# Side-chain edits in a minibinder against BrxF

The target was the BREX-3 system P-loop-containing protein BrxF, from Cyanophyceae.

Target sequence: MNDHLERIVQAVQQINQAPELHRHRLILVVVAAMQTLSFQEIADQLGFHYINVNFELSQRLLEVSKQQQPIKAFRLLNDEIIGQPVQQGLVLDHFEILFDPGLRLDPMRYLLDVSRYYTVVARWNGSYDKGYLVYAEPGHPEYVQYQPKDGVIISVESNP

Starting binder sequence: MSEEVQNLAADMYLDTRYRGDLSEKSKKQLVDNYREKVEALMEKYPEDSEEYKLMIKMLNYLN

A model of the two together, with the target as the first chain:
Amino acid sequence: MNDHLERIVQAVQQINQAPELHRHRLILVVVAAMQTLSFQEIADQLGFHYINVNFELSQRLLEVSKQQQPIKAFRLLNDEIIGQPVQQGLVLDHFEILFDPGLRLDPMRYLLDVSRYYTVVARWNGSYDKGYLVYAEPGHPEYVQYQPKDGVIISVESNP
Amino acid sequence: MSEEVQNLAADMYLDTRYRGDLSEKSKKQLVDNYREKVEALMEKYPEDSEEYKLMIKMLNYLN
């Protein structure tokens, strides 16, 4: 029953064998609440750079005034956390901080932009229902509903 | 950096960011709860550790 990890790794490897066929190489992994899946192990098997985005960005923002946070957040994320490409791919874990409207980041646009240059595997902690990715619920300031576009791959990992 | 401290830092930031939906009393209670958690966890780490230094920054942020 470790086939979830193997399926994700195999899917990413297939994309990387013909990267010119994919405008965006973004794999969003929707994980059921009761399933444990190690994104660190996925990164290790792929040789990708693992990032806990919530931690890396929040710790840097502790030193930034609340007024300056939306001004600096993109540069902190893009230049210091994502950085220059060393590996061919990224595993983004725990990236809920990107949905904070106070940081003025467009998380889906940012992930799509990055995925033009790197293969990106990201844990989706929201839901995927009837063809839509959903984060939070209607009325919540962080609410997002996203219909995946061409080149976005959704891997739904649930209990067998 | 220990996973326990990483998680506390991220949770603290995410829980205490924009909370226009909470009363001032509820915000104070949330901040006080996190301060207590941080102070308790700091006792487990040497003052020269990365964990302790981050938790000092976390306490400053909660003020």

All structures, and every gain, loss or lack of change described here, were computed rather than measured.

## The surface around target Asn54 and Leu62

The first trial put histidine in place of Ala10, a residue on binder helix 1 that lay against target Asn54. The variant ranked far lower than the starting design, which remained the incumbent, the best design so far. No reliable binding geometry emerged, possibly because an imidazole ring could not fit where a methyl group had sat.

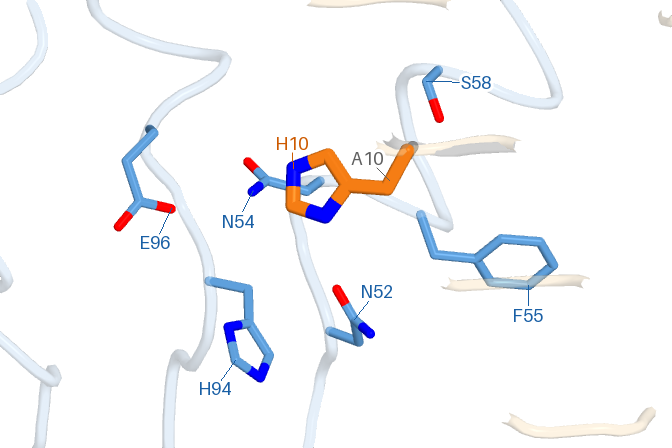
Histidine in place of Ala10, laid onto the earlier pose near target Asn54, Phe55 and Ser58, with the old side chain gray, the new one orange and target residues blue. Dashes in these pictures mark polar contacts in a single prediction; the description keeps to bonds found in a majority of the models.

Trial 2 tested alanine in place of Tyr61, which rested on target Leu62 from binder helix 3. The edit was expected to reduce affinity and was dropped. Alanine only grazed Leu62, and the salt bridge from binder Lys57 to target Glu63 disappeared. The ring had probably both covered the leucine and steadied this part of the interface.

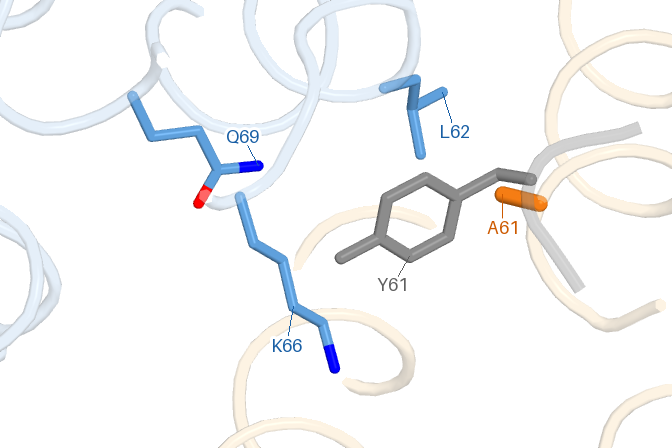
Alanine in place of Tyr61, with target Leu62, Lys66 and Gln69.

## The site around binder Tyr13

Tyr13, on binder helix 1, packed against target Ser58, Leu61, Gln69 and Ile97 and formed a hydrogen bond with Gln69. Trial 3 introduced asparagine in its place. This design ranked far below the incumbent and could not be positioned with confidence. A short polar amide was presumably a poor partner for the nonpolar Leu61 and Ile97.

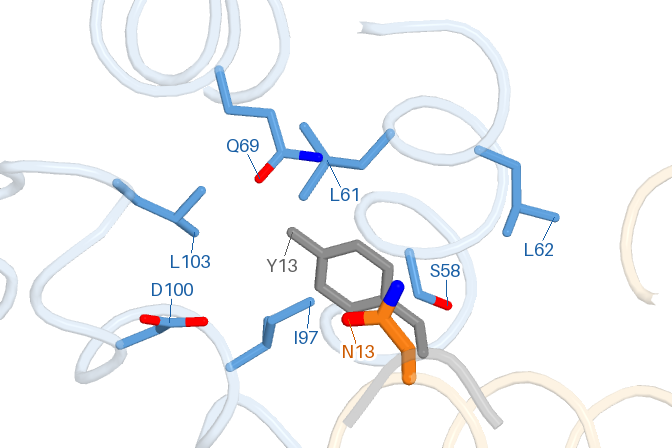
Asparagine in place of Tyr13, with target Ser58, Leu61, Gln69 and Ile97.

Glutamine in place of Tyr13 offered the same site a longer amide in trial 4. A large reduction in affinity was expected, and the placement was again uncertain. Extra reach and hydrogen-bonding capacity apparently did not make up for the broad face of the ring.

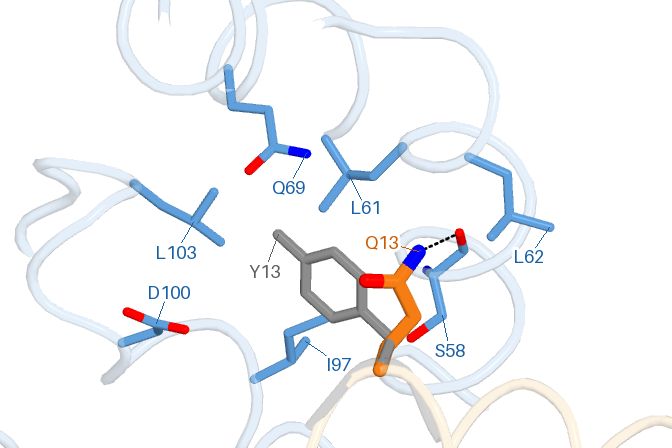
Glutamine in place of Tyr13, with target Ser58, Leu61, Gln69 and Ile97.

Trial 5 used threonine in place of Tyr13, retaining a hydroxyl on a much shorter side chain. It too ranked far lower, with no dependable pose, so tyrosine stayed. The three replacements suggested that the site needed a large side chain able to span the nonpolar residues and reach target Gln69.

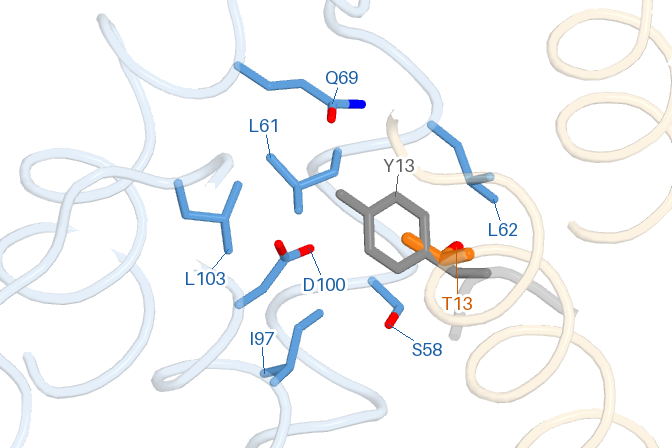
Threonine in place of Tyr13, with target Ser58, Leu61, Gln69 and Ile97.

## Helix 1 across target Phe55, Asn54 and Ile97

In trial 6, tyrosine was put in place of Gln6, a binder residue that leaned on target Phe55. The edit was expected to reduce affinity sharply and was discarded. No trustworthy arrangement of the complex was obtained. Aromatic rings often pair well, but a bulky, rigid one may have been hard to accommodate here.

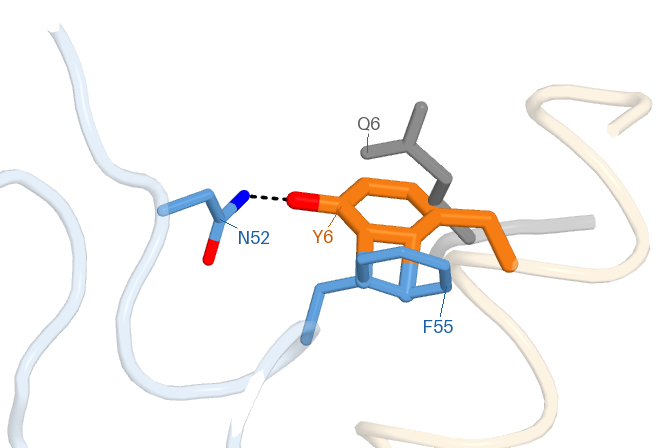
Tyrosine in place of Gln6, with target Asn52 and Phe55.

Trial 7 placed methionine in place of Leu14, whose partner on the target was Ile97. The design ranked higher and became the incumbent. Met14 kept that contact and also reached target Asn54 and Glu96, while binder Arg17 gained packing against target Gly102. The longer, unbranched side chain probably followed the surface more closely while remaining nonpolar.

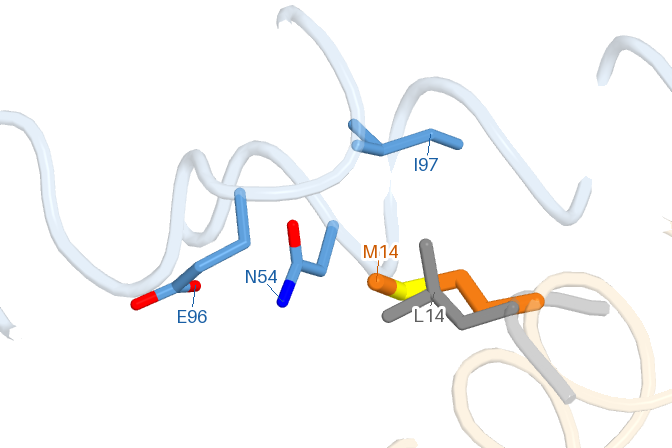
Methionine in place of Leu14, with target Asn54, Glu96 and Ile97.

Histidine in place of Ala10 was tested again in trial 8, now with Met14 present and the alanine still against target Asn54. The variant fell far below the incumbent in rank. Its pose was once more unresolved, suggesting that methionine had made no room for a ring.

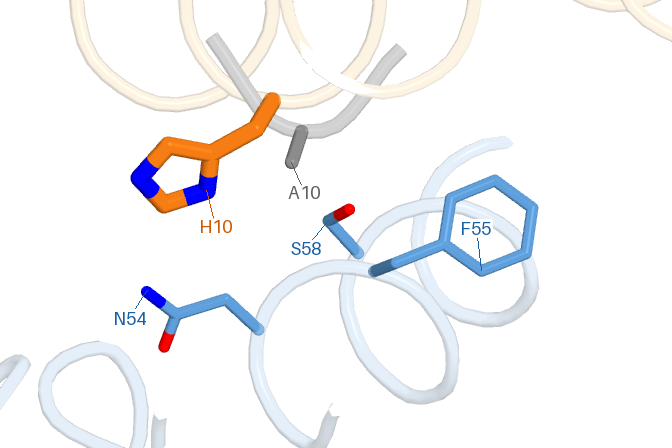
Histidine in place of Ala10, with target Asn54, Phe55 and Ser58.

Trial 9 removed the methyl group facing target Asn54, with glycine in place of Ala10. Affinity was expected to fall, and alanine was retained. Glycine made only marginal contact with target Asn54 and Ser58. Binder Tyr13 also lost its packing on target Gln69, and binder Arg17 lost its packing and backbone hydrogen bond at target Gly102. The methyl probably filled a small space, and glycine may also have loosened the helix.

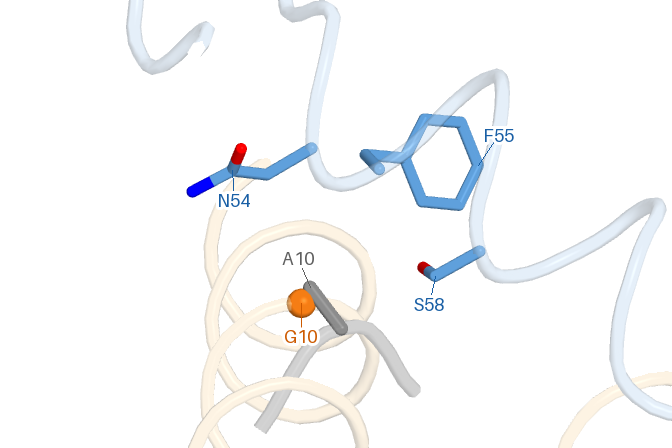
Glycine in place of Ala10, with target Asn54, Phe55 and Ser58.

## The patch formed by target Leu62 and Phe55

Trial 10 introduced aspartate in place of Tyr61, the binder ring lying on target Leu62. The result ranked far lower and was set aside. The complex could not be modelled reliably. Like alanine, aspartate lacked the surface to cover the leucine, and its negative charge near target Glu63 may have added a further penalty.

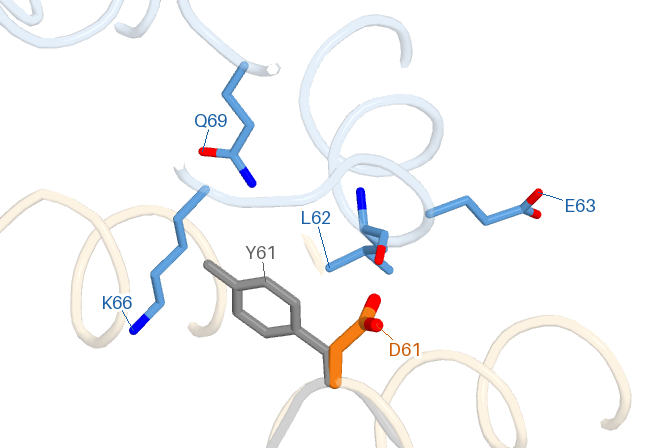
Aspartate in place of Tyr61, laid onto the earlier pose near target Leu62, Glu63 and Lys66.

Trial 11 examined valine in place of Ala9, which touched target Phe55 from binder helix 1. The edit was expected to enhance affinity and joined Met14 in the new incumbent. Val9 contacted both Phe55 and Leu62 of the target. Binder Gln6 gained a hydrogen bond to target Asn52, although binder Leu54 lost its packing on Phe55. A modest increase in nonpolar bulk probably filled the space between the two hydrophobic target residues.

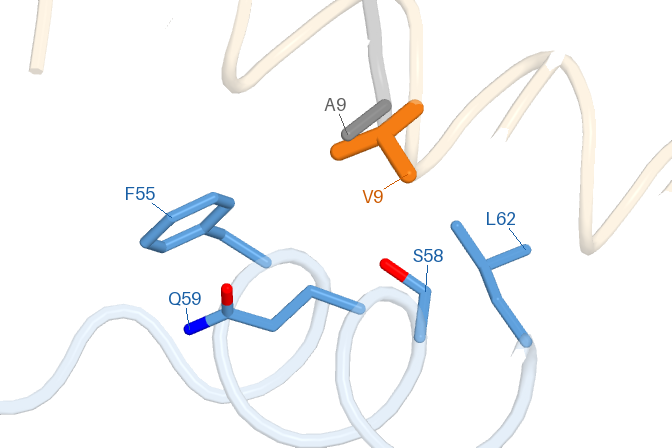
Valine in place of Ala9, with target Phe55, Ser58, Gln59 and Leu62.

## The central contacts and their surroundings

Glutamate in place of Asn60 was the edit in trial 12, at a position on binder helix 3 with no persistent target contact. The ranking was essentially unchanged, and the incumbent stood. Glutamate found no stable partner on the target either, which likely explained why the charge mattered little.

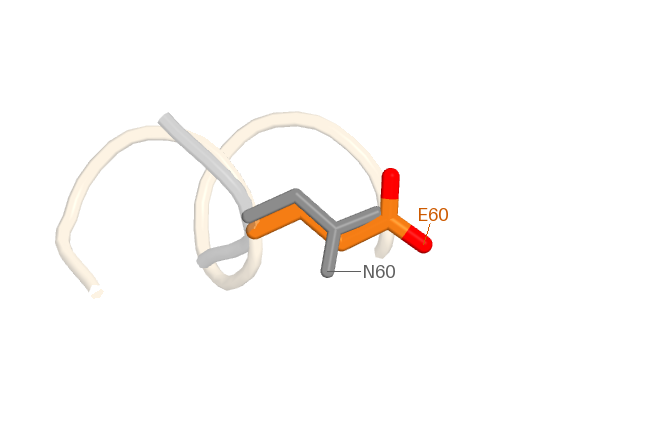
Glutamate in place of Asn60, with no target residue near enough to be drawn.

Trial 13 revisited glycine in place of Ala10, opposite target Asn54, this time beside Val9. Again the variant ranked lower and was not kept. Glycine scarcely met target Asn54 and Ser58. Binder Arg17 lost a hydrogen bond to target Gln69 and gained packing and a salt bridge with target Glu142. That new pairing apparently did not offset the missing methyl group.

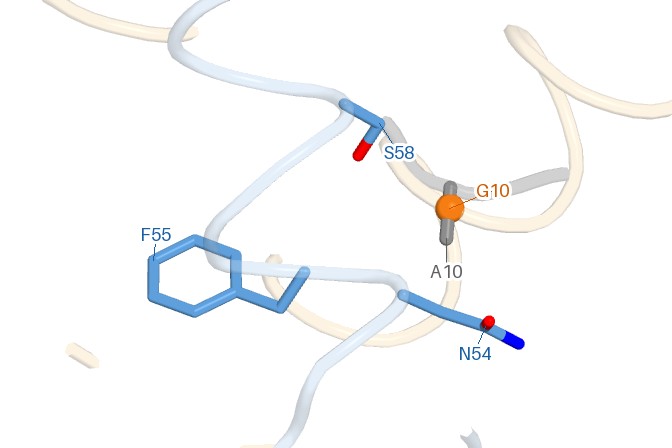
Glycine in place of Ala10, with target Asn54, Phe55 and Ser58.

Ala40, on binder helix 2, had no lasting contact with the target, and trial 14 put glutamate in its place. No appreciable change in affinity was expected, so the edit was not adopted. Glu40 likewise stayed clear of the target, consistent with a position outside the interface.

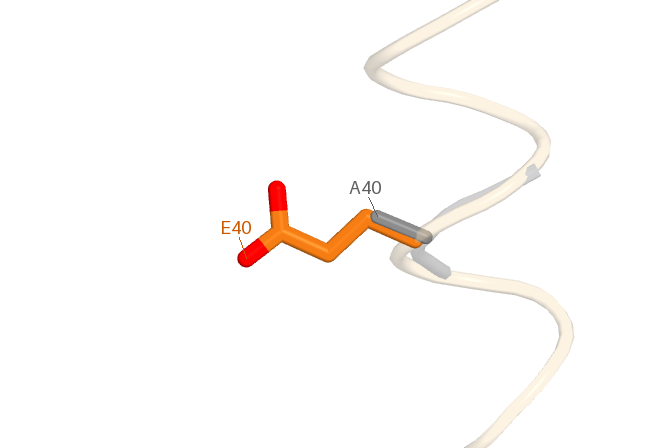
Glutamate in place of Ala40, with no target residue near enough to be drawn.

Trial 15 tested glutamate in place of Gln6, which in the incumbent packed on target Phe55 and hydrogen-bonded to target Asn52. The two designs ranked about equally, and glutamine remained. Glu6 preserved both interactions. Unlike tyrosine, it closely matched the shape of glutamine, suggesting that fit mattered more than charge here.

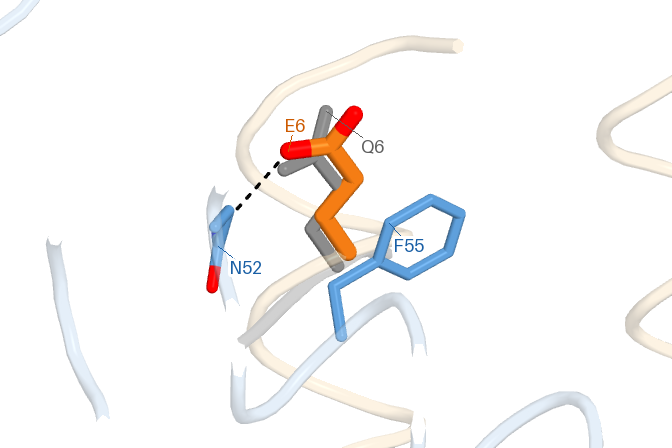
Glutamate in place of Gln6, with target Asn52 and Phe55.

In trial 16, phenylalanine stood in place of Leu54, a residue on binder helix 3 that only brushed target Phe55, Gln59 and Leu62. The edit was expected to reduce affinity greatly and was rejected. The ring packed against those same residues, and binder Met12 gained contact with target Leu62, while binder Lys57 lost its packing on target Glu63. These contacts did not explain so large a drop, although strain from the larger side chain was one possibility.

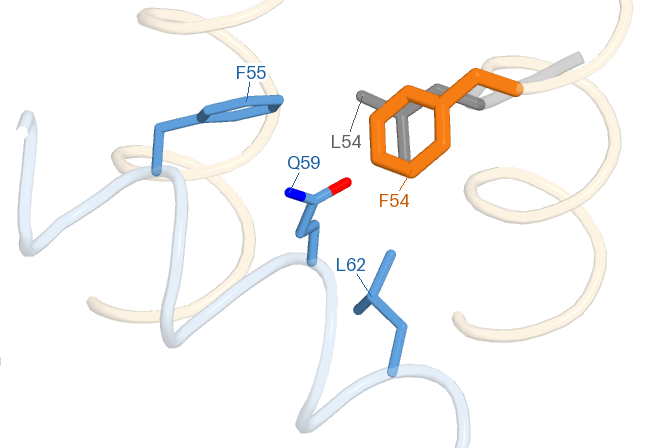
Phenylalanine in place of Leu54, with target Phe55, Gln59 and Leu62.

Trial 17 put histidine in place of Arg17 on binder helix 1. The arginine packed on target Asp100, formed a salt bridge with it, and hydrogen-bonded to target Gln69 and the backbone of Gly102. The variant ranked level with the incumbent, which was retained. His17 formed hydrogen bonds to Gln69 and Asp100, suggesting that these could substitute for the salt bridge and backbone contact.

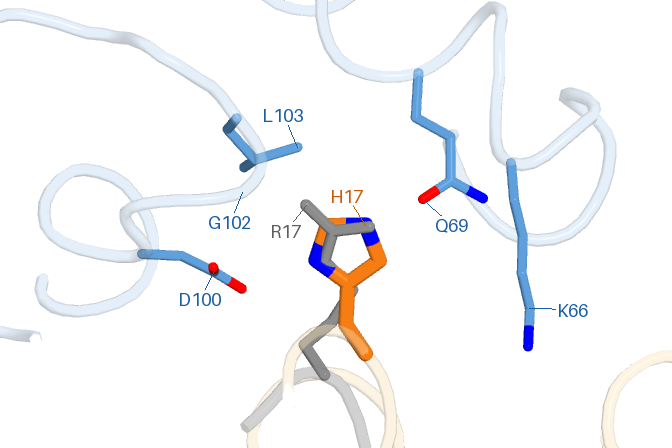
Histidine in place of Arg17, with target Gln69, Asp100 and Gly102.

## What BrxF wants from a binder

The best design came from trial 11 and carried methionine in place of Leu14 and valine in place of Ala9. It ranked far higher than the starting design, and its interface was predicted with confidence.

Final binder sequence: MSEEVQNLVADMYMDTRYRGDLSEKSKKQLVDNYREKVEALMEKYPEDSEEYKLMIKMLNYLN

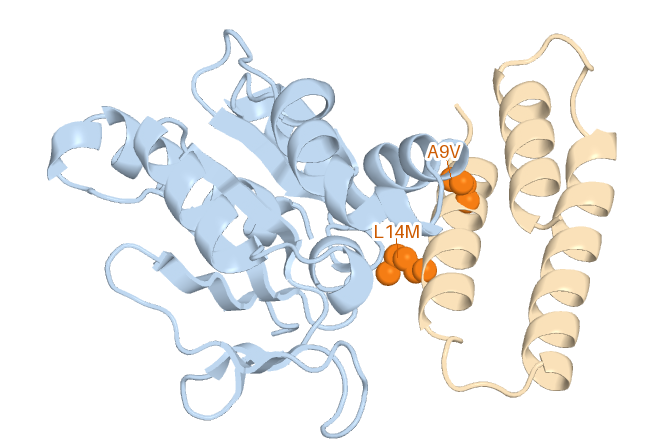
The final complex, with the target pale blue, the binder pale orange and the side chains that differ from the start as orange spheres.

The predictions favored an interface carried mainly by binder helix 1. Position 13 called for tyrosine, spanning target Leu61 and Ile97 and hydrogen-bonding to Gln69. Position 10 suited alanine, a small methyl group against target Asn54. Nonpolar side chains with a little more reach were preferred beside them: valine at 9 for target Phe55 and Leu62, and methionine at 14 for target Asn54, Glu96 and Ile97.

Polar positions were more tolerant, with glutamine or glutamate at 6 facing target Asn52, and arginine or histidine at 17 facing target Gln69 and Asp100. On helix 3, the models favored Tyr61 over target Leu62, alongside the salt bridge from binder Lys57 to target Glu63, which was not itself edited. Glutamate at the noncontacting positions 40 and 60 made little difference.

The predictions argued against smaller polar residues at 13, alanine or aspartate at 61, glycine at 10, and the rings tried at 6, 10 and 54, even where, as at 54, the ring added contact with the target.